# Mutational analysis of a nanobody designed against a PemK/MazF family toxin

The target was a type II toxin-antitoxin system toxin of the PemK/MazF family, from an unclassified Candidatus Riflebacteria organism. The site comprised mainly loops, together with a few helical residues. The binder was a 118-residue nanobody, numbered sequentially rather than by an antibody scheme. All structures and changes in binding were computed, and none was measured in the laboratory.

Target sequence: MTRIKRGSVVLVEVVFSSGFGAKLRPALVISTSEYNKNRGEVIVSGITSNTKQLHDGDTVISEWEKAGLKVPSLATAILQTVKKDRIQKCLGQIDELDFARIEKNISAVIGFSIADKK

Starting nanobody: EVQLVESGGGLVQPGGSLRLSCAASDYLSSFAWVGWYRQAPGKGREFVAAIFRSGRTGYADSVKGRFTISRDNSKNTVYLQMNSLRAEDTAVYYCAAVLRSRPSRIYWGQGTQVTVSS

The predicted pose of the binder on its target:
């Protein structure tokens, strides 16, 4: 049994806007261990394989294969709070250096000040 | 600036083989990974294969068992051996790479045409 934690790369069930059918989408858990432990939800950043164009807050995941992704991917600044029962599978863990870059890029979009030590 | 130059494309019969080369302007150790995408007429660019700095490899499901990615570090060159070629492998093949130290974008070559036709 794989435990979901900050830095986990997961497949999240997303229901189509039509209300019929569902798709599994990769996402990165960014909420802290304490948040995840004490709530029925986690906060995730969306992951996309559309690497042709980078938008503000996007981060290239350099170690995508070790993270359990099958193709080169970007972490986005598209954040969602999702219930744990929407998480269907844990694919792996994000590389530490990739995560530091993702945190910095998301923080810039949200307008938070974060120390530059990583 | 990183430059990637592809070669080895051409016309081949179904069931045939080709080897593509991607010469990099930097040492291969400068990249987190180097790999190949392809784009068929009227379609989006899709991932084919990658080789990581560690030597690990990843393949799209559609090419597993038929294509092999490899490298020669002394020549700063990555190869794609394509065997058992099919009509659906017809595409422009692009070399792609991400820098290890600054993985802020994906670098692309100009592409080489592969045509599988009887």
């Amino acid at each position: 049994m794989t435990r979901i934690k900050r830095g986990s790369v997961v497949l999240v069930e997303v229901v189509f806007s039509s209300g019929f059918g569902a798709k599994l989408r990769p996402a990165l858990v960014i909420s802290t261990s304490e948040y995840n432990k004490n709530r029925g939800e986690v906060i995730v950043s969306g992951i996309t394989s559309n690497t042709k164009q980078l938008h503000d807050g996007d981060t290239v995941i350099s170690e995508w294969e070790k993270a359990g992704l099958k193709v080169p991917s970007l972490a986005t600044a598209i954040l969602q709070t999702v219930k744990k029962d929407r998480i269907q599978k844990c694919l792996g863990q994000i590389d530490e250096l990739d995560f530091a870059r993702i945190e910095k890029n998301i923080s810039a979009v949200i307008g938070f000040s974060i120390a530059d030590k990583k | 600036e990183v430059q990637l130059v592809e070669s080895g494309g051409g016309l081949v019969q179904p069931g045939g083989s080709l080897r593509l080369s991607c010469a990099a302007s930097d040492y291969l150790s400068s990249f987190a990974w180097v790999g190949w995408y392809r784009q068929a007429p009227g379609k989006g660019r899709e991932f084919v294969a990658a080789i990581f700095r560690s030597g690990r490899t990843g393949y799209a499901d559609s090419v597993k068992g038929r294509f092999t990615i490899s490298r020669d570090n002394s020549k700063n060159t990555v190869y794609l051996q394509m065997n058992s070629l099919r009509a659906e492998d017809t595409a422009v093949y692009y070399c792609a790479a991400v820098l290890r130290s600054r993985p802020s974008r994906i670098y692309w070559g100009q592409g080489t045409q592969v045509t599988v036709s009887s």

In the starting model, binder Trp33, Phe47, Ala50 and Phe52 gathered around target Trp64, while binder Trp33, Tyr37 and Phe47 met target Pro72. Binder Tyr37 also hydrogen-bonded to target Thr51, and CDR3 reached target Thr51, Val60, Ser62 and Arg101. Each variant was built on, and compared with, the current lead, initially this starting design.

## p.Arg56Lys

The binder was altered at Arg56 in CDR2, which formed a salt bridge with target Glu65. Its predicted grip was thereby greatly loosened. No reliable complex emerged, and the mutation was dropped. Lysine retains the positive charge, so the starting contacts offered no clear explanation.

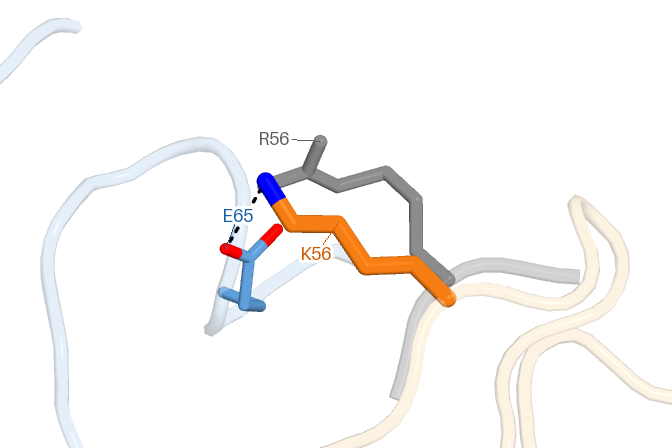
Binder p.Arg56Lys beside target Glu65, with the old side chain gray, the new one orange and target residues blue, as in all close-ups. Each close-up shows one of several predicted models, with close polar atoms joined by dashes; only those that persist from model to model count as bonds in the text.

## p.Phe52Arg/p.Pro103Gly/p.Ser104Tyr

Binder Phe52 in CDR2 lay against target Trp64 and Glu65. In CDR3, Pro103 rested on target Ser62 and Arg101, and Ser104 grazed target Leu54 and Val60. The mutated form was predicted to grip less tightly and was discarded.

Binder Arg52 formed salt bridges with target Glu63 and Glu65, Gly103 hydrogen-bonded to the target Val60 backbone, and Tyr104 made little contact. However, binder Arg56 lost its salt bridge and Tyr37 left target Pro72. The new polar contacts may have displaced existing ones.

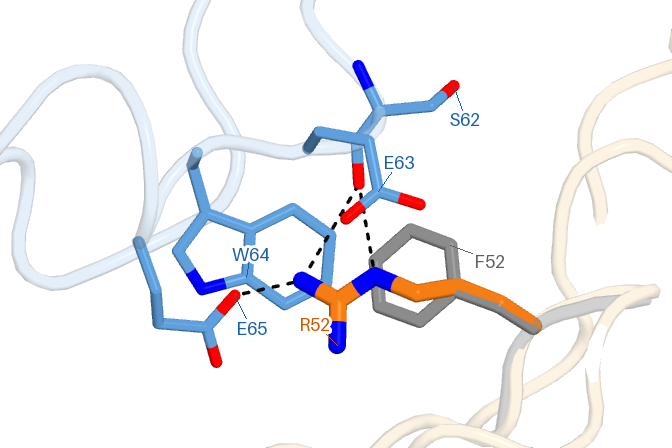
Binder p.Phe52Arg near target Ser62 to Glu65, with the old binder superposed on the new pose.

## p.Arg56His/p.Pro103Trp/p.Ser104Gly

This variant replaced binder Arg56, the partner of target Glu65, along with Pro103 and Ser104, which faced target Ser62, Arg101 and Val60. It was predicted to be a far looser binder than the current lead, which was kept. Its placement was uncertain. Histidine is mostly uncharged and tryptophan is bulky, so either a lost salt bridge or crowding could have contributed.

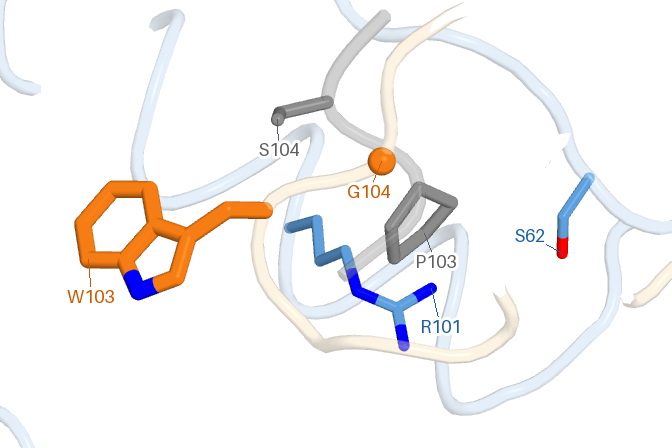
Binder p.Pro103Trp/p.Ser104Gly near target Ser62 and Arg101, superposed on the earlier design's pose.

## p.Ala32Ile/p.Arg56Lys/p.Ser104Asn

The binder was altered at Ala32 in CDR1, which skimmed target Ser62 and Glu63, at Arg56, paired with target Glu65, and at the lightly engaged Ser104. Its predicted grip was tightened, and this variant became the current lead.

Binder Ile32 settled against target Ser62, and Lys56 preserved the salt bridge. Binder Asn104 contacted target Thr59 and hydrogen-bonded to the target Val60 backbone, an interaction well suited to an amide. Individual contributions were not separable, but lysine, unfavorable on its own, was evidently tolerated in this context.

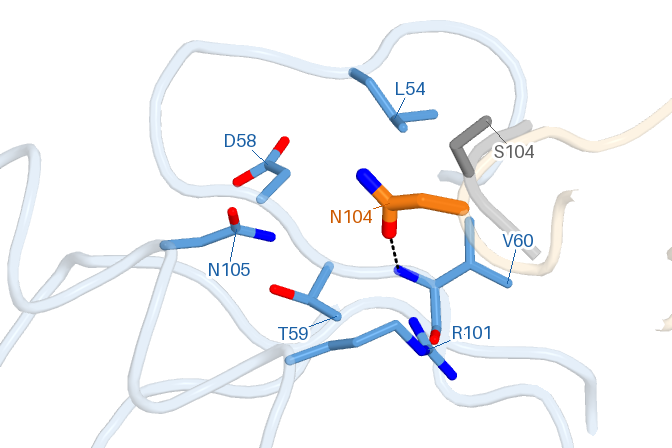
Binder p.Ser104Asn beside target Asp58, Thr59 and Val60.

## p.Pro103Glu

Binder Pro103 now rested only on target Arg101. The p.Pro103Glu form was predicted to grip more tightly and became the current lead.

The glutamate made no persistent contact with the target. Instead, binder Val98 regained contact with target Val60, and Asn104 exchanged its packing against target Thr59 for a hydrogen bond to the target Asp58 backbone. Removing proline's rigid ring may have allowed CDR3 to settle more favorably.

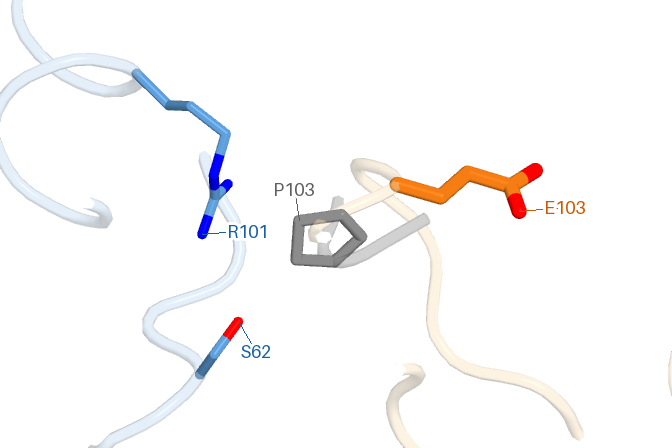
Binder p.Pro103Glu near target Ser62 and Arg101.

## p.Asn104Phe

This variant replaced binder Asn104, which hydrogen-bonded to the backbone of target Asp58 and Val60. It was a far looser predicted binder than the current lead and was rejected. No dependable pose was obtained, plausibly because a large nonpolar ring cannot satisfy those backbone groups.

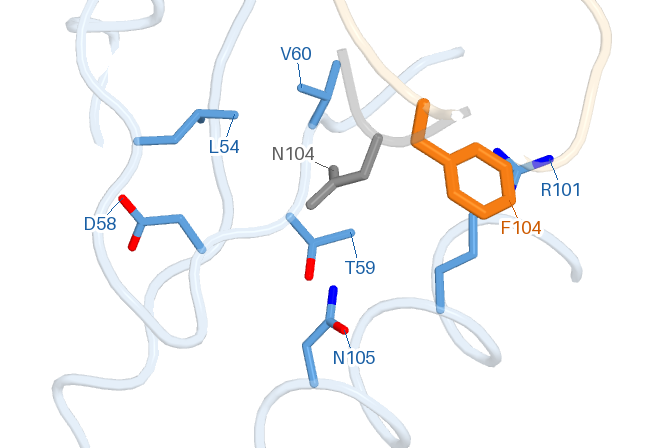
Binder p.Asn104Phe beside target Asp58, Thr59 and Val60.

## p.Val98Gly/p.Arg102Tyr/p.Ile106Leu

The binder was altered at three CDR3 positions. Val98 contacted target Val60 and Ser62, and Ile106 contacted target Thr51 and Val60. Arg102 touched target Ser62 and Leu97 and formed salt bridges with target Asp95 and Asp98, but lay against the like-charged target Arg101. The predicted grip was greatly loosened, and the lead was unchanged.

Binder Gly98 lost contact, Tyr102 only brushed target Arg101, and Leu106 retained only target Thr51. Binder Trp33 also lost a hydrogen bond to the target Ser62 backbone. Uncovering target Val60 from two sides was a likely contributor.

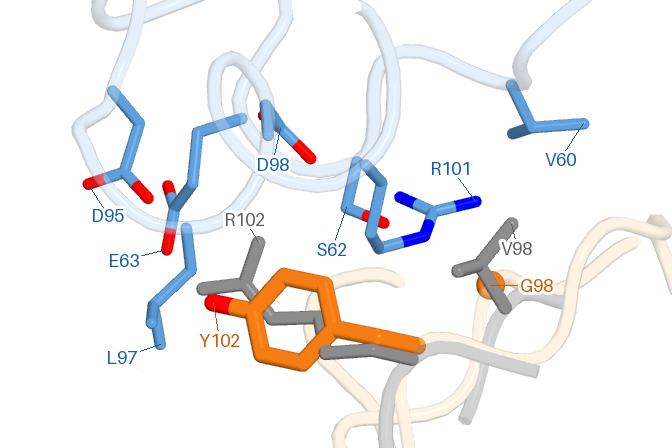
Binder p.Arg102Tyr/p.Val98Gly near target Val60, Ser62, Asp95, Asp98 and Arg101.

## p.Gly58Ala/p.Leu99His/p.Arg102Val

Binder Gly58 in CDR2 and Leu99 in CDR3 had no lasting target contacts, whereas Arg102 bridged to target Asp95 and Asp98 beside target Arg101. The mutated form was predicted to grip more tightly and became the current lead.

The methyl group of binder Ala58 reached target Trp64, and Asn104 recovered contact with target Thr59. Binder His99 remained disengaged, and Val102 merely grazed target Arg101. Added nonpolar contact and reduced repulsion may have outweighed the lost salt bridges, although neither effect was isolated.

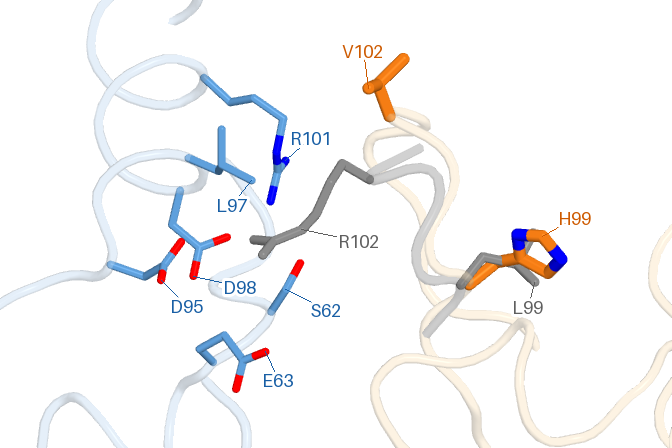
Binder p.Arg102Val/p.Leu99His near target Ser62, Asp95, Asp98 and Arg101.

## p.Phe52Tyr/p.Arg105Asn/p.Ile106Phe

This variant replaced binder Phe52, against target Trp64 and Glu65, Arg105, marginally near target Val60, and Ile106, against target Thr51 and Val60. It was predicted to be a far looser binder than the current lead and was abandoned. The complex could not be modelled with confidence. Enlarging two already engaged side chains may have crowded the interface.

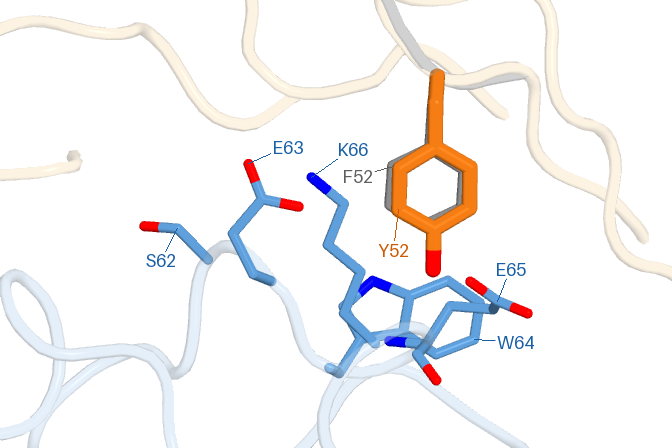
Binder p.Phe52Tyr near target Trp64 and Glu65, superposed on the earlier design's pose.

## p.Ala50Ser/p.Phe52Gln/p.Asn104Phe

The binder was altered at Ala50 and Phe52, both against target Trp64, and at Asn104, bonded to the target backbone. Its predicted grip was greatly loosened, so the lead stood. No reliable pose emerged. Phenylalanine at 104 had already been unfavorable alone, leaving the cost of polar residues around target Trp64 unresolved.

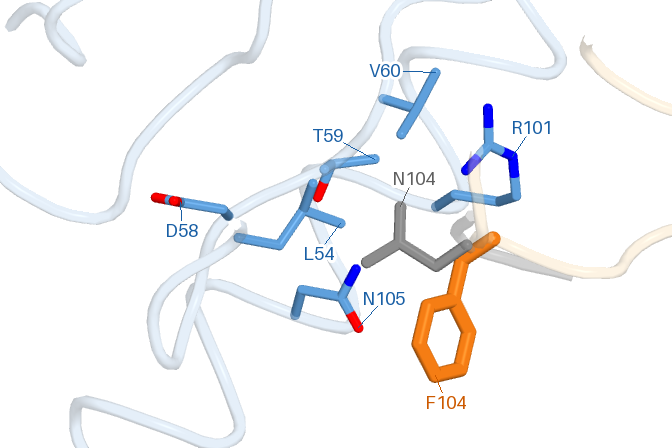
Binder p.Asn104Phe near target Asp58 to Val60, superposed on the earlier design's pose.

## p.Val102Tyr/p.Asn104Ser/p.Arg105Tyr

Binder Val102 and Arg105 only skimmed target Arg101 and Val60, respectively, while Asn104 engaged target Asp58 to Val60. The mutated form was predicted to grip far less tightly and was discarded. Its placement was uncertain. Loss of the amide was a plausible cause, though the two tyrosines may have contributed.

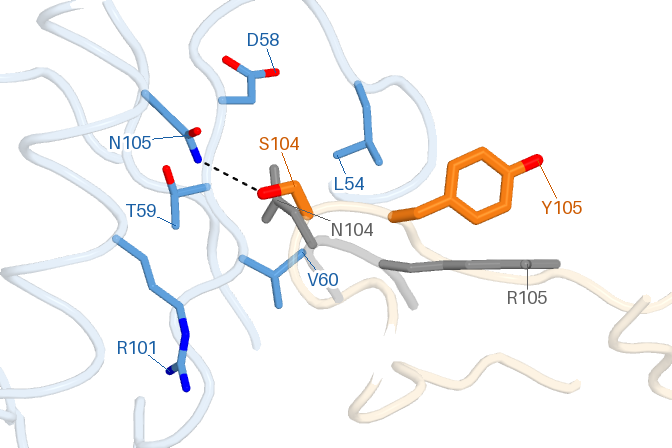
Binder p.Asn104Ser/p.Arg105Tyr near target Asp58, Thr59 and Val60.

## p.Asn104Thr

Here only binder Asn104, bonded to the backbone of target Asp58 and Val60, was replaced. The result was a far looser predicted binder than the current lead, which was retained. No dependable complex was obtained. Threonine is polar, but its short, branched side chain probably could not reproduce the amide's hydrogen bonds.

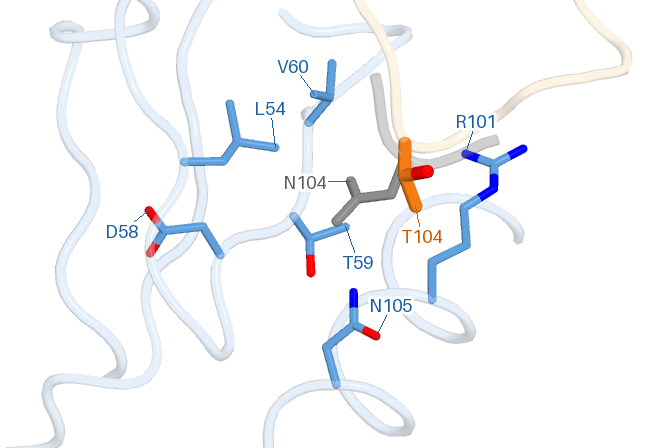
Binder p.Asn104Thr beside target Asp58, Thr59 and Val60.

## p.Ile32Ala/p.Val102Arg/p.Asn104Pro

The binder was altered at Ile32, against target Ser62, at Val102, near target Arg101, and at the backbone-bonding Asn104. Its predicted grip was loosened, and the variant was dropped.

Binder Ala32 still met target Ser62, but Arg102 did not recover its former salt bridges. Binder Pro104 made only glancing contacts, and Tyr37 lost its hydrogen bond to target Thr51. Proline's inability to donate hydrogen bonds probably contributed.

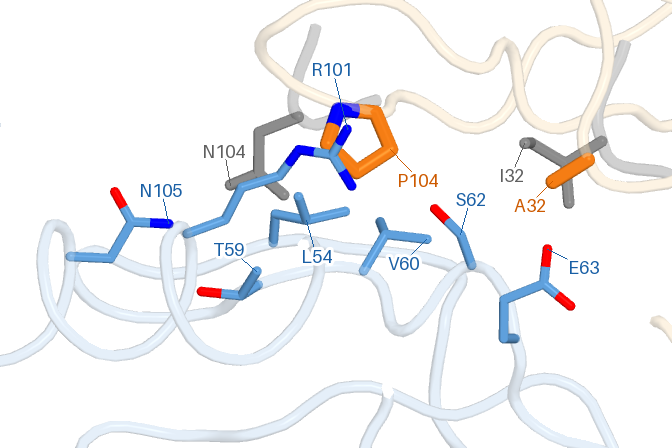
Binder p.Asn104Pro/p.Ile32Ala near target Thr59, Val60 and Ser62.

## p.Asn104Ser

Binder Asn104, which engaged target Asp58 to Val60, was returned to its starting identity. This form was predicted to grip far less tightly and was rejected.

Binder Ser104 only brushed target Leu54 and Val60, and Val98 lost contact with target Val60 and Ser62. A new salt bridge from binder Glu103 to target Arg101 did not compensate. The asparagine therefore appeared to help position neighboring CDR3 residues.

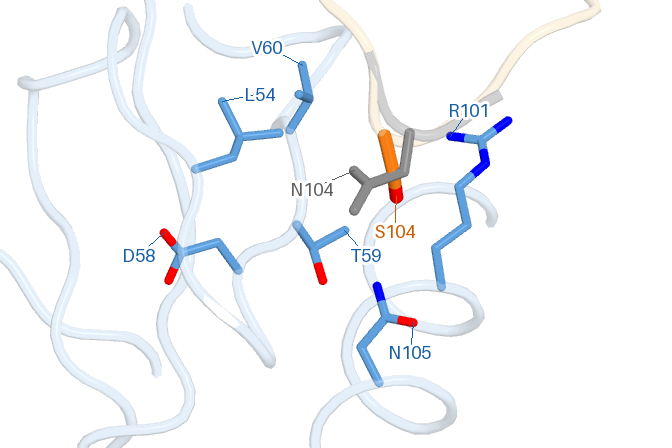
Binder p.Asn104Ser beside target Leu54 and Asp58 to Val60.

## p.Ile32Pro/p.Lys56Thr/p.Val102Ile

This variant replaced binder Ile32, against target Ser62, Lys56, paired with target Glu65, and Val102, near target Arg101. It was a looser predicted binder than the current lead and was not retained.

Binder Pro32 kept its contact, but Thr56 scarcely reached target Glu65, Ile102 was disengaged, and Val98 left target Val60. The missing salt bridge and reduced packing were plausible causes.

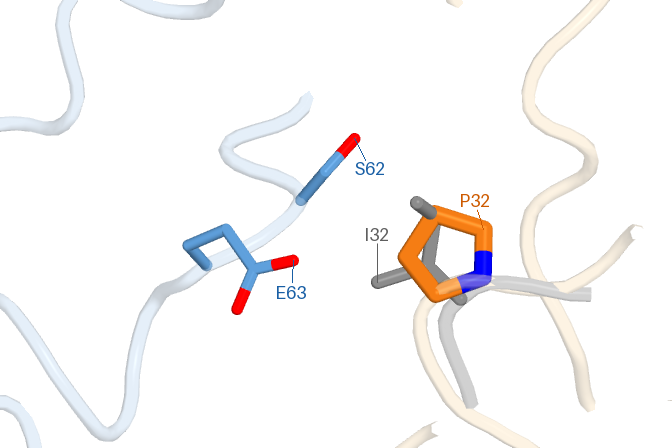
Binder p.Ile32Pro beside target Ser62 and Glu63.

## p.Val98His

The binder was altered at Val98, which lay against target Val60 and Ser62. Its predicted grip was loosened, leaving the lead unchanged. Binder His98 kept both contacts and added a hydrogen bond to target Ser62, so the contacts did not explain the decline. Burying a polar ring beside a valine may have been costly.

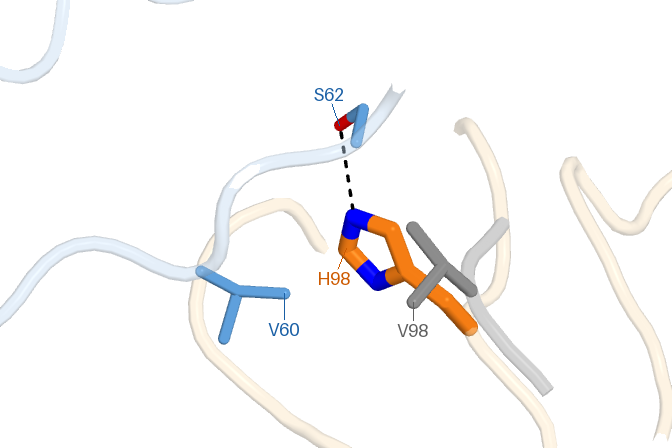
Binder p.Val98His beside target Val60 and Ser62.

## p.Ile32Ala/p.Lys56Arg/p.Asn104Ser

Binder Ile32, Lys56 and Asn104, which engaged target Ser62, Glu65 and Asp58 to Val60, respectively, were all reverted. This form was predicted to grip less tightly and was discarded.

Binder Ala32 made only slight contact, Arg56 kept the salt bridge, and Ser104 bonded to the target Val60 backbone but not to that of Asp58. The decline was smaller than with p.Asn104Ser alone, suggesting that serine's cost depended on its context.

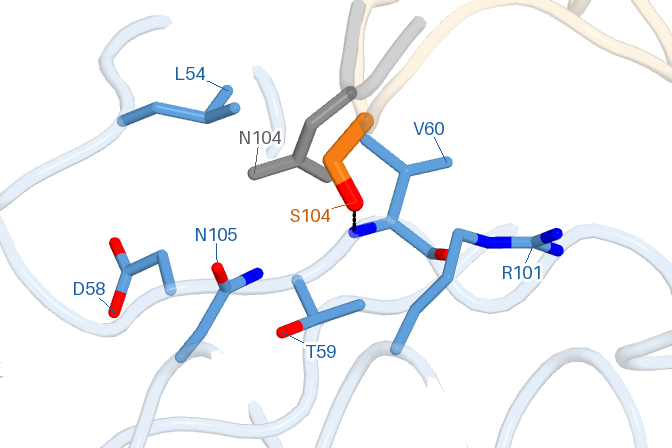
Binder p.Asn104Ser near target Asp58, Thr59 and Val60.

## The resulting design

The best design carried p.Ala32Ile/p.Arg56Lys/p.Gly58Ala/p.Leu99His/p.Arg102Val/p.Pro103Glu/p.Ser104Asn. It was predicted to bind far more tightly than the starting nanobody, and its interface was modelled with confidence.

Final nanobody: EVQLVESGGGLVQPGGSLRLSCAASDYLSSFIWVGWYRQAPGKGREFVAAIFRSGKTAYADSVKGRFTISRDNSKNTVYLQMNSLRAEDTAVYYCAAVHRSVENRIYWGQGTQVTVSS

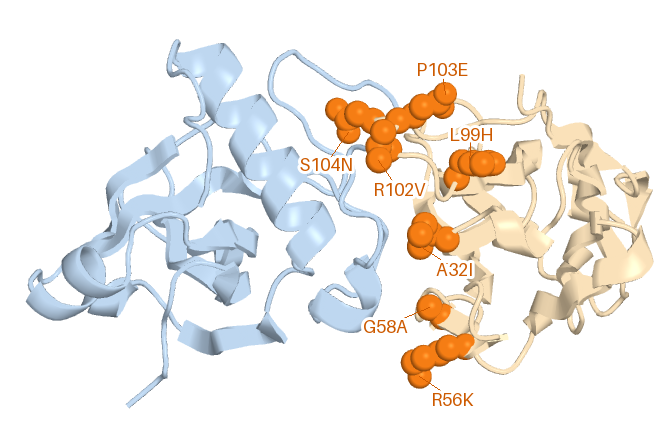
The whole final complex, with the target pale blue, the binder pale orange and side chains differing from the start shown as orange spheres.

## What the predictions favored at this site

Target Trp64 and Pro72 were covered by a largely aromatic surface of binder Trp33, Tyr37, Phe47 and Phe52, supplemented by the small Ala50 and Ala58. The first three were never mutated, so their importance was inferred from contacts alone. Target Glu65 appeared to favor a positive partner at binder position 56, with the choice of lysine or arginine depending on context.

The clearest preference was for asparagine at binder position 104, whose hydrogen bonds reached the backbone of target Asp58 and Val60. The predictions also favored aliphatic side chains around target Val60 and Ser62, supplied by binder Ile32, Val98 and Ile106. Glutamate was preferred to proline at binder position 103, apparently indirectly, and salt bridges from position 102 were dispensable.

The predictions argued against phenylalanine, threonine or serine in place of binder Asn104, against histidine at 98, and, less certainly, against replacing Phe52 or Ile106. They did not reward extra polar contacts gained at the expense of the packing around target Val60 and Pro72.